The starting design is an 80-residue minibinder that lays a four-stranded sheet against its target, a PPOX class F420-dependent oxidoreductase from Actinomycetes. Every structure and every change in binding described here is a computational prediction, unconfirmed by measurement.

Target sequence: MSGLPRELRDLIASGPMAHLSTINADGSPQVTVVWIGLDGDDLVSGHMSWLAKLRNIERDPRVVLSFDAPRVPGVFLNEYAALRARAAVQPSDDAWNLLNRLAKVYMSPDAEFPAPKGPGYVVRYSVERIGGVGPWASTSN

Starting binder sequence: MTKFYFILFKVEGNKLVRVASGYDITDAQKELDLKDEYVLRAVGFDDNGNQALAQVPKSPKESLEDKIAEVVEEIKEEMS

Computed backbone of the complex, before any changes:
């Protein structure tokens, strides 16, 4: 069926703190927090503005996404996912709708994304390698 | 310019369960259980629809108002 492990899908669907690493023009890393969602076997993010992370992806599509699982008291090492992916940015009339869907997860089920509707950008992440610490990592390589 | 939406989660095992959310959740302090542990999330928004996100742990005895200030400061550092 899907290429992503169920446990990773569950983590992504839970609204995790998602960090996106991109490559700046000078080769240095940039990291930001993003809202992340699922679309089939791909991950997606929505953006209402043209941002440095989007310019970075357009220039170099190599990215890493990482997600922390919730802390478990008494556990020495918290679980996390670390995904190597290739990203693609497209202008999209659906960016606001994606952000509104994710607002139901990241804010509350009755929340609406609090910015005006309008065109934006959708980033699609094709996952190439799954790592980290957790049940999803046992499916790497 | 920047607006903040808050979510207070109770920690239940390896899951976070929302117990309050909104633009002002200070009243939730009255409903907290001393046996539980919490996480406070904030979502910040600028005028262009860009969002930032931060979370901090919150023990039940810590003032919710103080933790709100802490998490807001973390978002401001992220956005600067």

The middle of the interface is mostly nonpolar. The binder's third strand sets Val43 against target Trp35, and Phe45 among Trp35, Met107, Phe113 and Pro114. On its fourth strand, Gln51 also meets Trp35, Leu53 rests on target Met17, Val33 and Tyr106, and Gln55 touches Met17.

Around these, binder Tyr5 and Ile7 lean on target Met107, binder Leu16 on Pro70, and binder Arg18 on Ser108 and Pro109. Hydrogen bonds join Tyr5 to Ser108, and binder Arg41 to the target backbone at Gly15 and Tyr106.

The first mutant pairs Q51P with V71L, and the prediction is a much worse binder. Proline replaces the glutamine lying on target Trp35, while Val71, in the binder's second helix, has no lasting target contact to lose. The mutant cannot be placed reliably on the target, so there are no new contacts to show which edit is responsible.

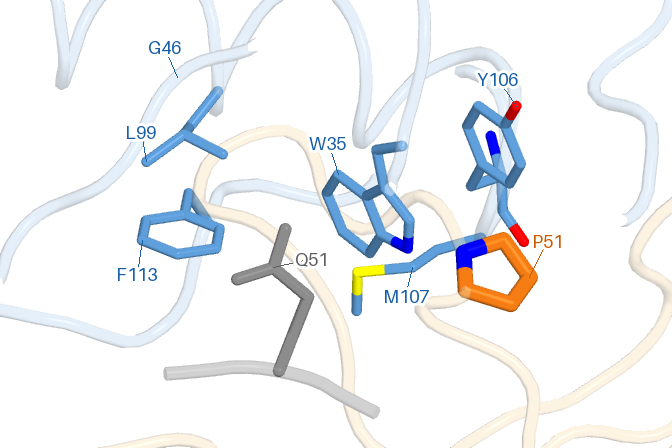
Q51P near target Trp35, Leu99 and Phe113, overlaid on the earlier pose, with the old side chain gray, the new one orange and target residues blue. Each close-up shows one of several predicted models, with close polar atoms joined by dashes; the text follows the consensus of the predictions, so the two can differ.

Next is R18E, which I'd call a loser for predicted binding. From the binder's second strand, arginine lies along target Ser108 and Pro109, whereas glutamate only grazes these and Met107. The shorter, negatively charged side chain seems a poorer match for this loop.

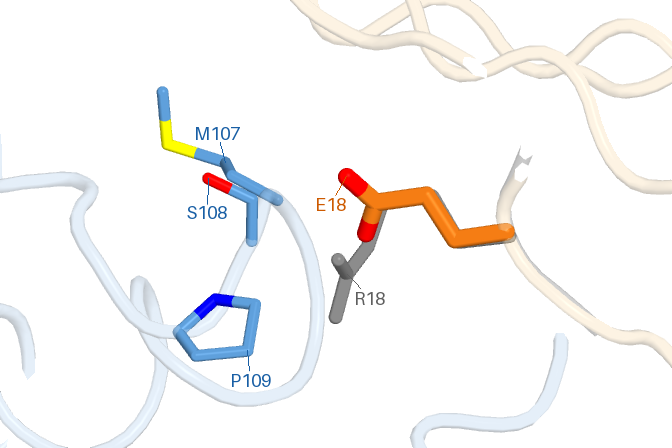
R18E beside target Met107, Ser108 and Pro109.

With S21L, Y23F and R41G together, modelled binding worsens sharply. Binder Ser21 and Tyr23 only brush the target, but Arg41 bonds to its backbone, and glycine has no side chain to do that job. This makes R41G the natural suspect, though the mutant has no dependable pose and the edits cannot be separated.

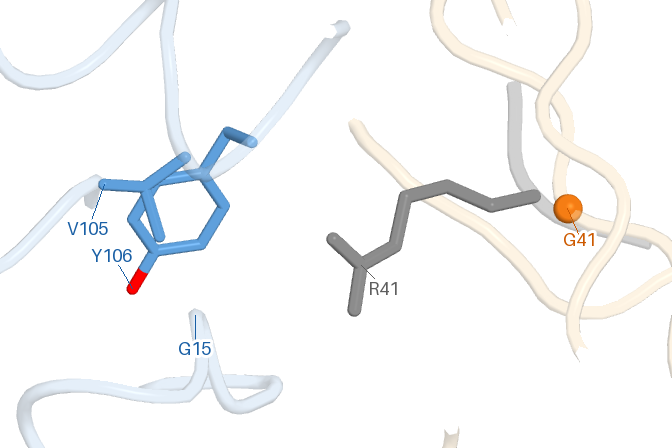
R41G overlaid on the earlier pose, with target Gly15, Val105 and Tyr106.

Taken as a set, Y5V, R18N and R41M give a mutant expected to bind far less tightly than the starting design, still the best so far. Valine lacks the hydroxyl that tyrosine offers target Ser108, asparagine has less reach toward Pro109, and methionine cannot donate arginine's hydrogen bonds. Any of these could explain why no convincing complex emerges.

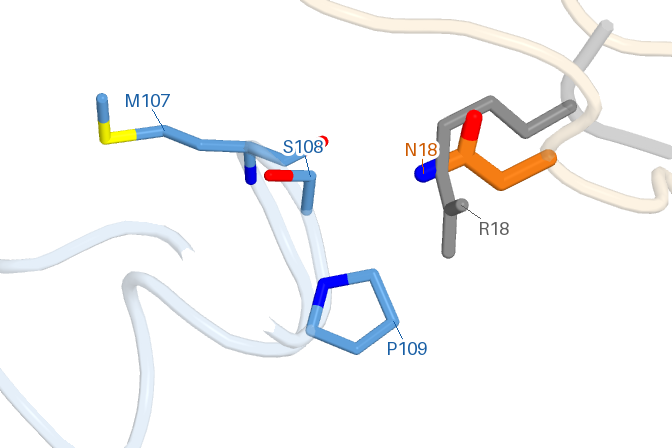
R18N overlaid on the earlier pose, next to target Met107, Ser108 and Pro109.

Computationally, the binder carrying L53M and K58V binds much more favorably, and it becomes the best design so far. Both edits lie on the fourth strand, although position 58 makes no consistent target contact before or after. Met53 keeps leucine's contacts with target Met17, Val33 and Tyr106 and adds Trp35. Its longer, unbranched chain plausibly reaches farther across this nonpolar patch.

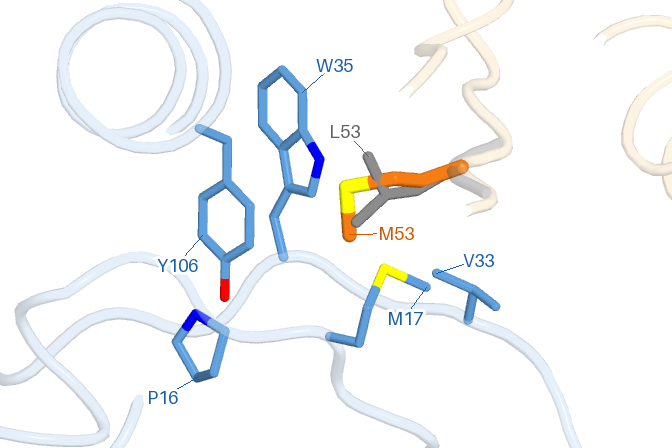
L53M among target Met17, Val33, Trp35 and Tyr106.

R18I, within the binding region, has a roughly neutral influence on predicted binding and is not kept. In the current design, binder Arg18 touches target Ser108 and hydrogen-bonds to the backbone of Met107. Isoleucine keeps only the Ser108 contact, which suggests that the bond is dispensable so long as the side chain still rests on the loop.

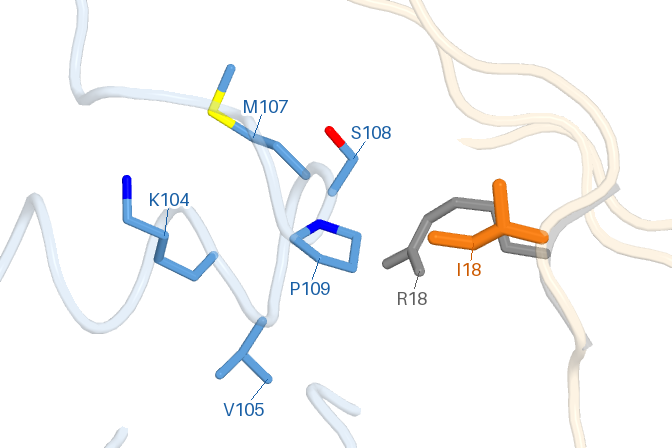
R18I alongside target Val105, Met107, Ser108 and Pro109.

For E31K, Q51P and K61E, the computed verdict is probably a better binder, and all three are carried forward. Binder positions 31, in the first helix, and 61, in a loop, form no lasting target contacts. Pro51 stays on target Trp35 and adds Leu99. Nearby, binder Val43 gains target Met107, binder Asn48 meets Ser49, and binder Asn50 bonds to the backbone of Met48.

Proline may be shaping this stretch of the binder to fit. It was also in the first mutant, so its effect, or that mutant's failure, appears to depend on the accompanying edits.

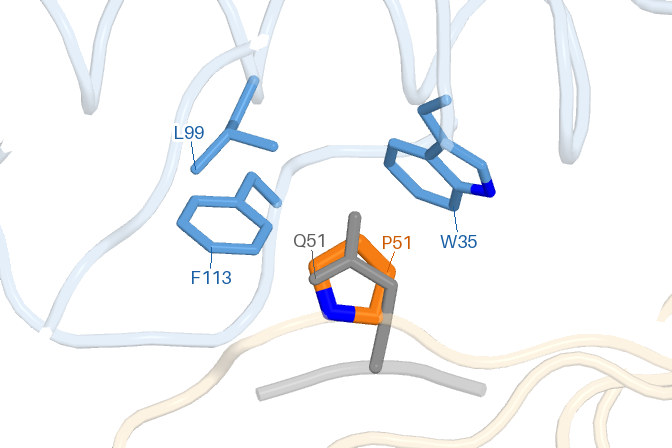
Q51P with target Trp35, Leu99 and Phe113.

I'd call the combination of L16W, S21W and F45I neutral for predicted binding, and the best design so far stands. On the binder's second strand, Trp16 keeps the contact with target Pro70, and Trp21 firms up a glancing one with Ser108. The smaller Ile45 holds target Phe113 and Pro114 but gives up Trp35 and Met107. Gains elsewhere may compensate: binder Tyr5 settles against Ser108, Arg18 bonds to the target backbone at Val105, and Pro51 reaches Phe113.

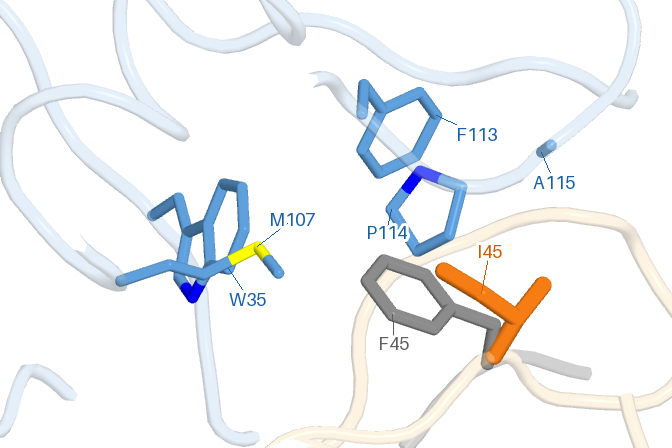
F45I among target Trp35, Met107, Phe113 and Pro114.

When R41T and N50L are made together, predicted binding falls steeply. Threonine is probably too short for arginine's bonds to target Gly15 and Tyr106, and leucine's side chain cannot hydrogen-bond where binder Asn50 engages target Met48 and Ser49. With no trustworthy pose for the mutant, the share of each loss is unknown.

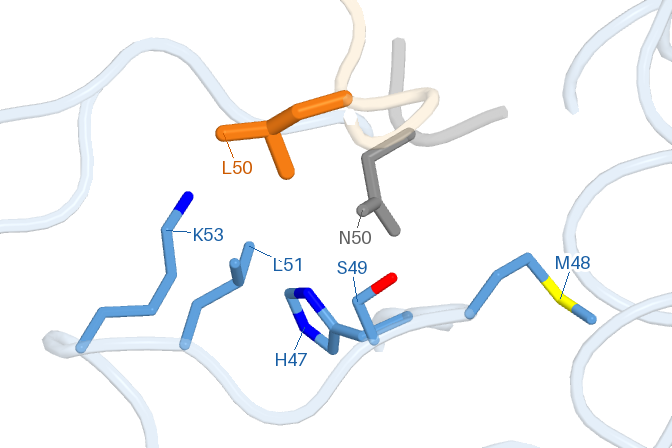
N50L near target Met48, Ser49 and Leu51.

The mutant with I7T and P51A is predicted to bind much less tightly than the best design so far. On the binder's first strand, threonine trades nonpolar contact with target Met107 for a bond to its backbone. Ala51 lets go of target Trp35 and Leu99. Binder Asn48 also leaves Ser49, Asn50 loses its bond to Met48, and binder Glu78 leaves Val33. The new hydrogen bond apparently cannot repay so much lost contact.

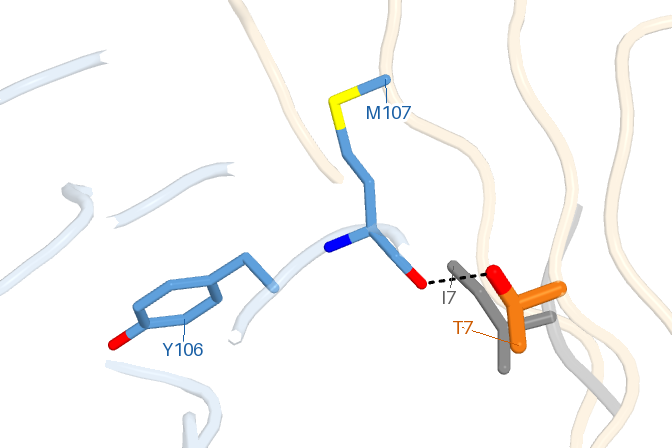
I7T beside target Tyr106 and Met107.

In the calculations, F45Y compares very unfavorably with the best design so far. Tyrosine keeps target Phe113 and Pro114 but loses Trp35 and Met107, while binder Tyr5 and Pro51 gain contact with Ser108 and Phe113, respectively. The Ile45 mutant lost the same partners and held level, so contacts alone don't explain the drop. The added hydroxyl may be hard to accommodate among nonpolar neighbors.

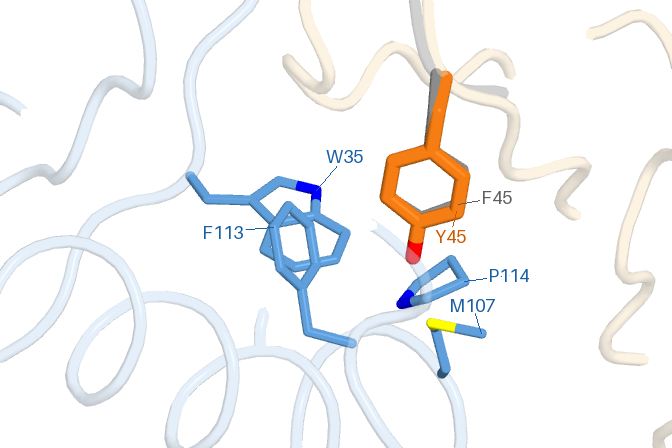
F45Y with target Trp35, Met107, Phe113 and Pro114.

Pairing R41T with M53L strongly disfavors binding in the model. The binder adopts a different pose, with Thr41 making no stable contact and Leu53 lying on target Ser66, Tyr80 and Ala82, in place of methionine's usual partners. Arg41 and Met53 may together help locate the sheet on the target.

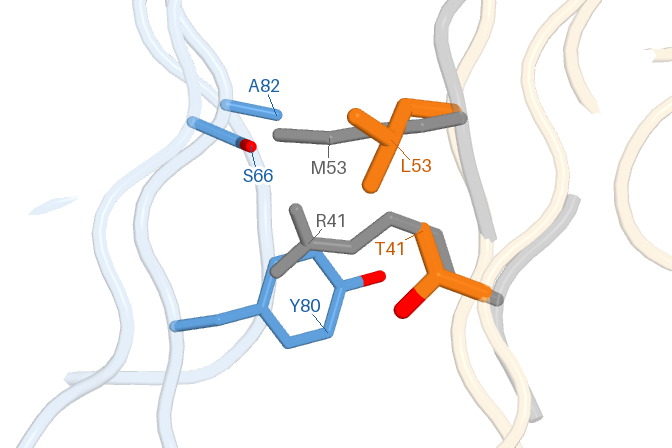
M53L and R41T with target Ser66, Tyr80 and Ala82, the earlier binder overlaid on the mutant's pose.

For R18Y, P51W and M53F, the forecast is a far worse binder. Tyr18 stays on target Ser108 but drops the bond to Met107, Trp51 adds target Phe113, and Phe53 keeps all of methionine's partners. Elsewhere, binder Tyr5 loses its bond to Ser108, binder Leu16 leaves Pro70, and binder Phe45 leaves Trp35. Three bulky rings may be nudging the sheet out of place, though none can be singled out.

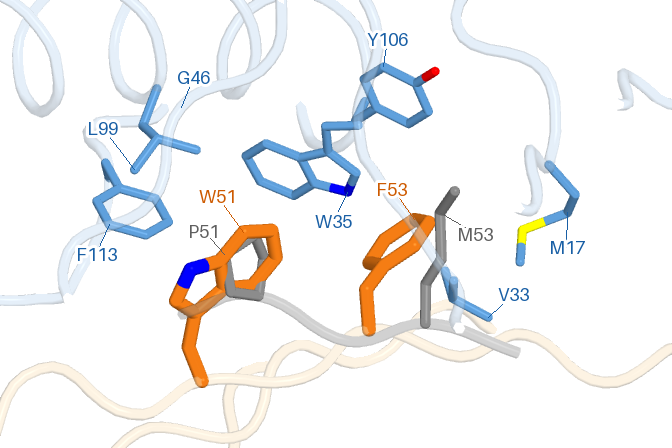
M53F and P51W among target Met17, Val33, Trp35, Leu99, Tyr106 and Phe113.

I'd call M53L, by itself, a heavy loser for computed binding. Leucine still touches target Met17, Val33 and Tyr106, but no longer Trp35. Because binder Val58 remains in place, this reversal isolates position 53 and supports methionine as the source of the earlier large gain.

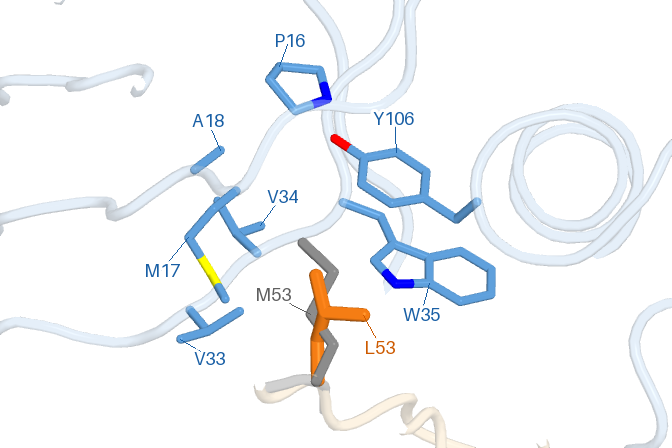
M53L surrounded by target Met17, Val33, Trp35 and Tyr106.

With M53Q, predicted binding worsens greatly. Glutamine has a similar length, stays against target Met17 and Tyr106, and hydrogen-bonds to Trp35 and the backbone of Pro16. However, it loses Val33, and binder Arg41 loses its bond to Tyr106. Reaching Trp35 is seemingly not enough when a polar amide replaces nonpolar packing.

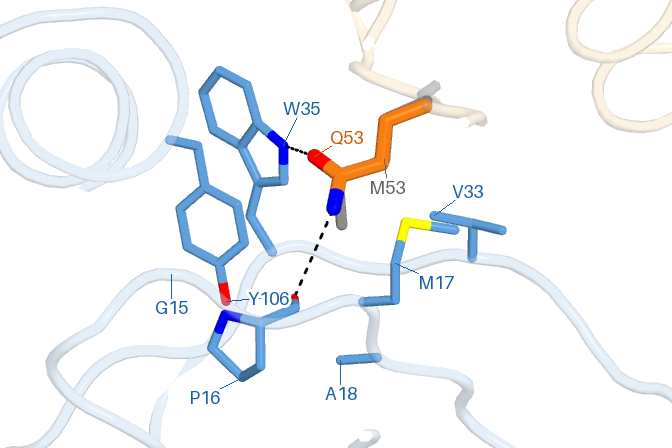
M53Q with target Pro16, Met17, Trp35 and Tyr106.

The mutant combining P51L and M53I is expected to bind far less tightly than the best design so far. Leu51 keeps target Trp35 and exchanges Leu99 for Phe113. Ile53, branched close to the backbone, retains only target Met17 and Val33. The binder also loses the links from its Val43 to Met107, Asn48 to Ser49 and Asn50 to Met48. The other results at position 53 make isoleucine the likelier cause, but it is not tested alone.

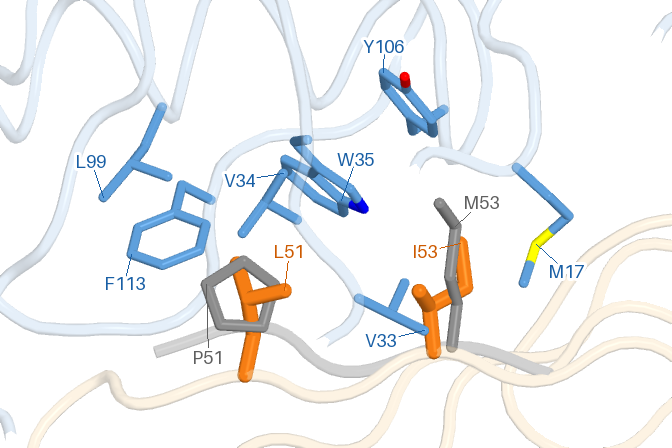
M53I and P51L near target Met17, Val33, Trp35, Leu99, Tyr106 and Phe113.

Computationally, the binder carrying P51F binds favorably compared with the best design so far, and the edit is kept. Phe51 holds target Trp35 and trades Leu99 for Phe113, while binder Arg18 gains a bond to the target backbone at Val105. Binder Val43, Asn48 and Asn50 give up the contacts they gained when proline arrived. Setting a ring against two of the target's aromatic side chains plausibly outweighs those losses.

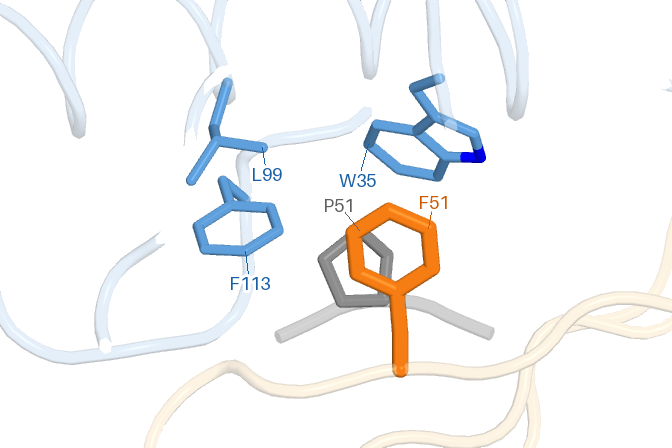
P51F with target Trp35, Leu99 and Phe113.

That mutant is the best design overall. It differs from the start by E31K, Q51F, L53M, K58V and K61E, and is predicted to bind far better, with a confidently modelled interface.

Final binder sequence: MTKFYFILFKVEGNKLVRVASGYDITDAQKKLDLKDEYVLRAVGFDDNGNFAMAQVPVSPEESLEDKIAEVVEEIKEEMS

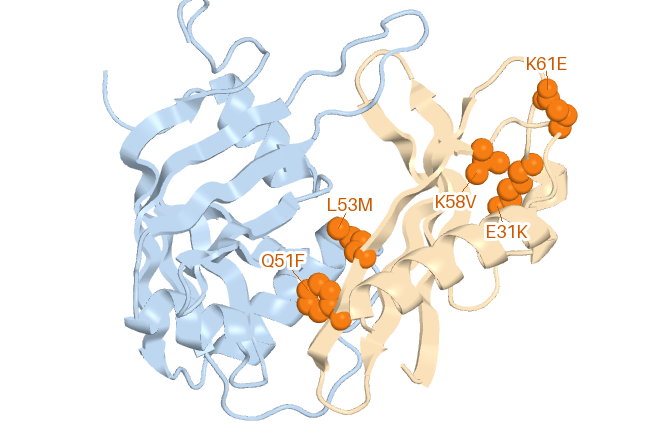
The whole final complex, with the target pale blue, the binder pale orange and the side chains that differ from the start as orange spheres.

Against this target, the predictions favor a closely fitted nonpolar center around its Trp35. Methionine is the preferred residue at binder position 53, where it spans target Met17, Val33, Trp35 and Tyr106. Phenylalanine suits binder positions 45 and 51, both touching target Trp35 and Phe113, although isoleucine at 45 is tolerated alongside other edits.

Around that center, the predictions favor keeping binder Arg41 for its bonds to the target backbone. Every mutant lacking it loses or changes the pose, though each carries other edits too. On weaker evidence, they also favor keeping binder Tyr5 and Ile7 on target Met107, and binder Asn50 beside target Ser49. Binder position 18 accepts arginine or isoleucine.

The clearest things to avoid are new polar groups in the center, as in F45Y and M53Q, the shorter leucine at position 53, and glutamate at 18. Adding bulky rings at 18, 51 and 53 all at once also fares poorly. In these models, an extra hydrogen bond does not make up for lost nonpolar fit.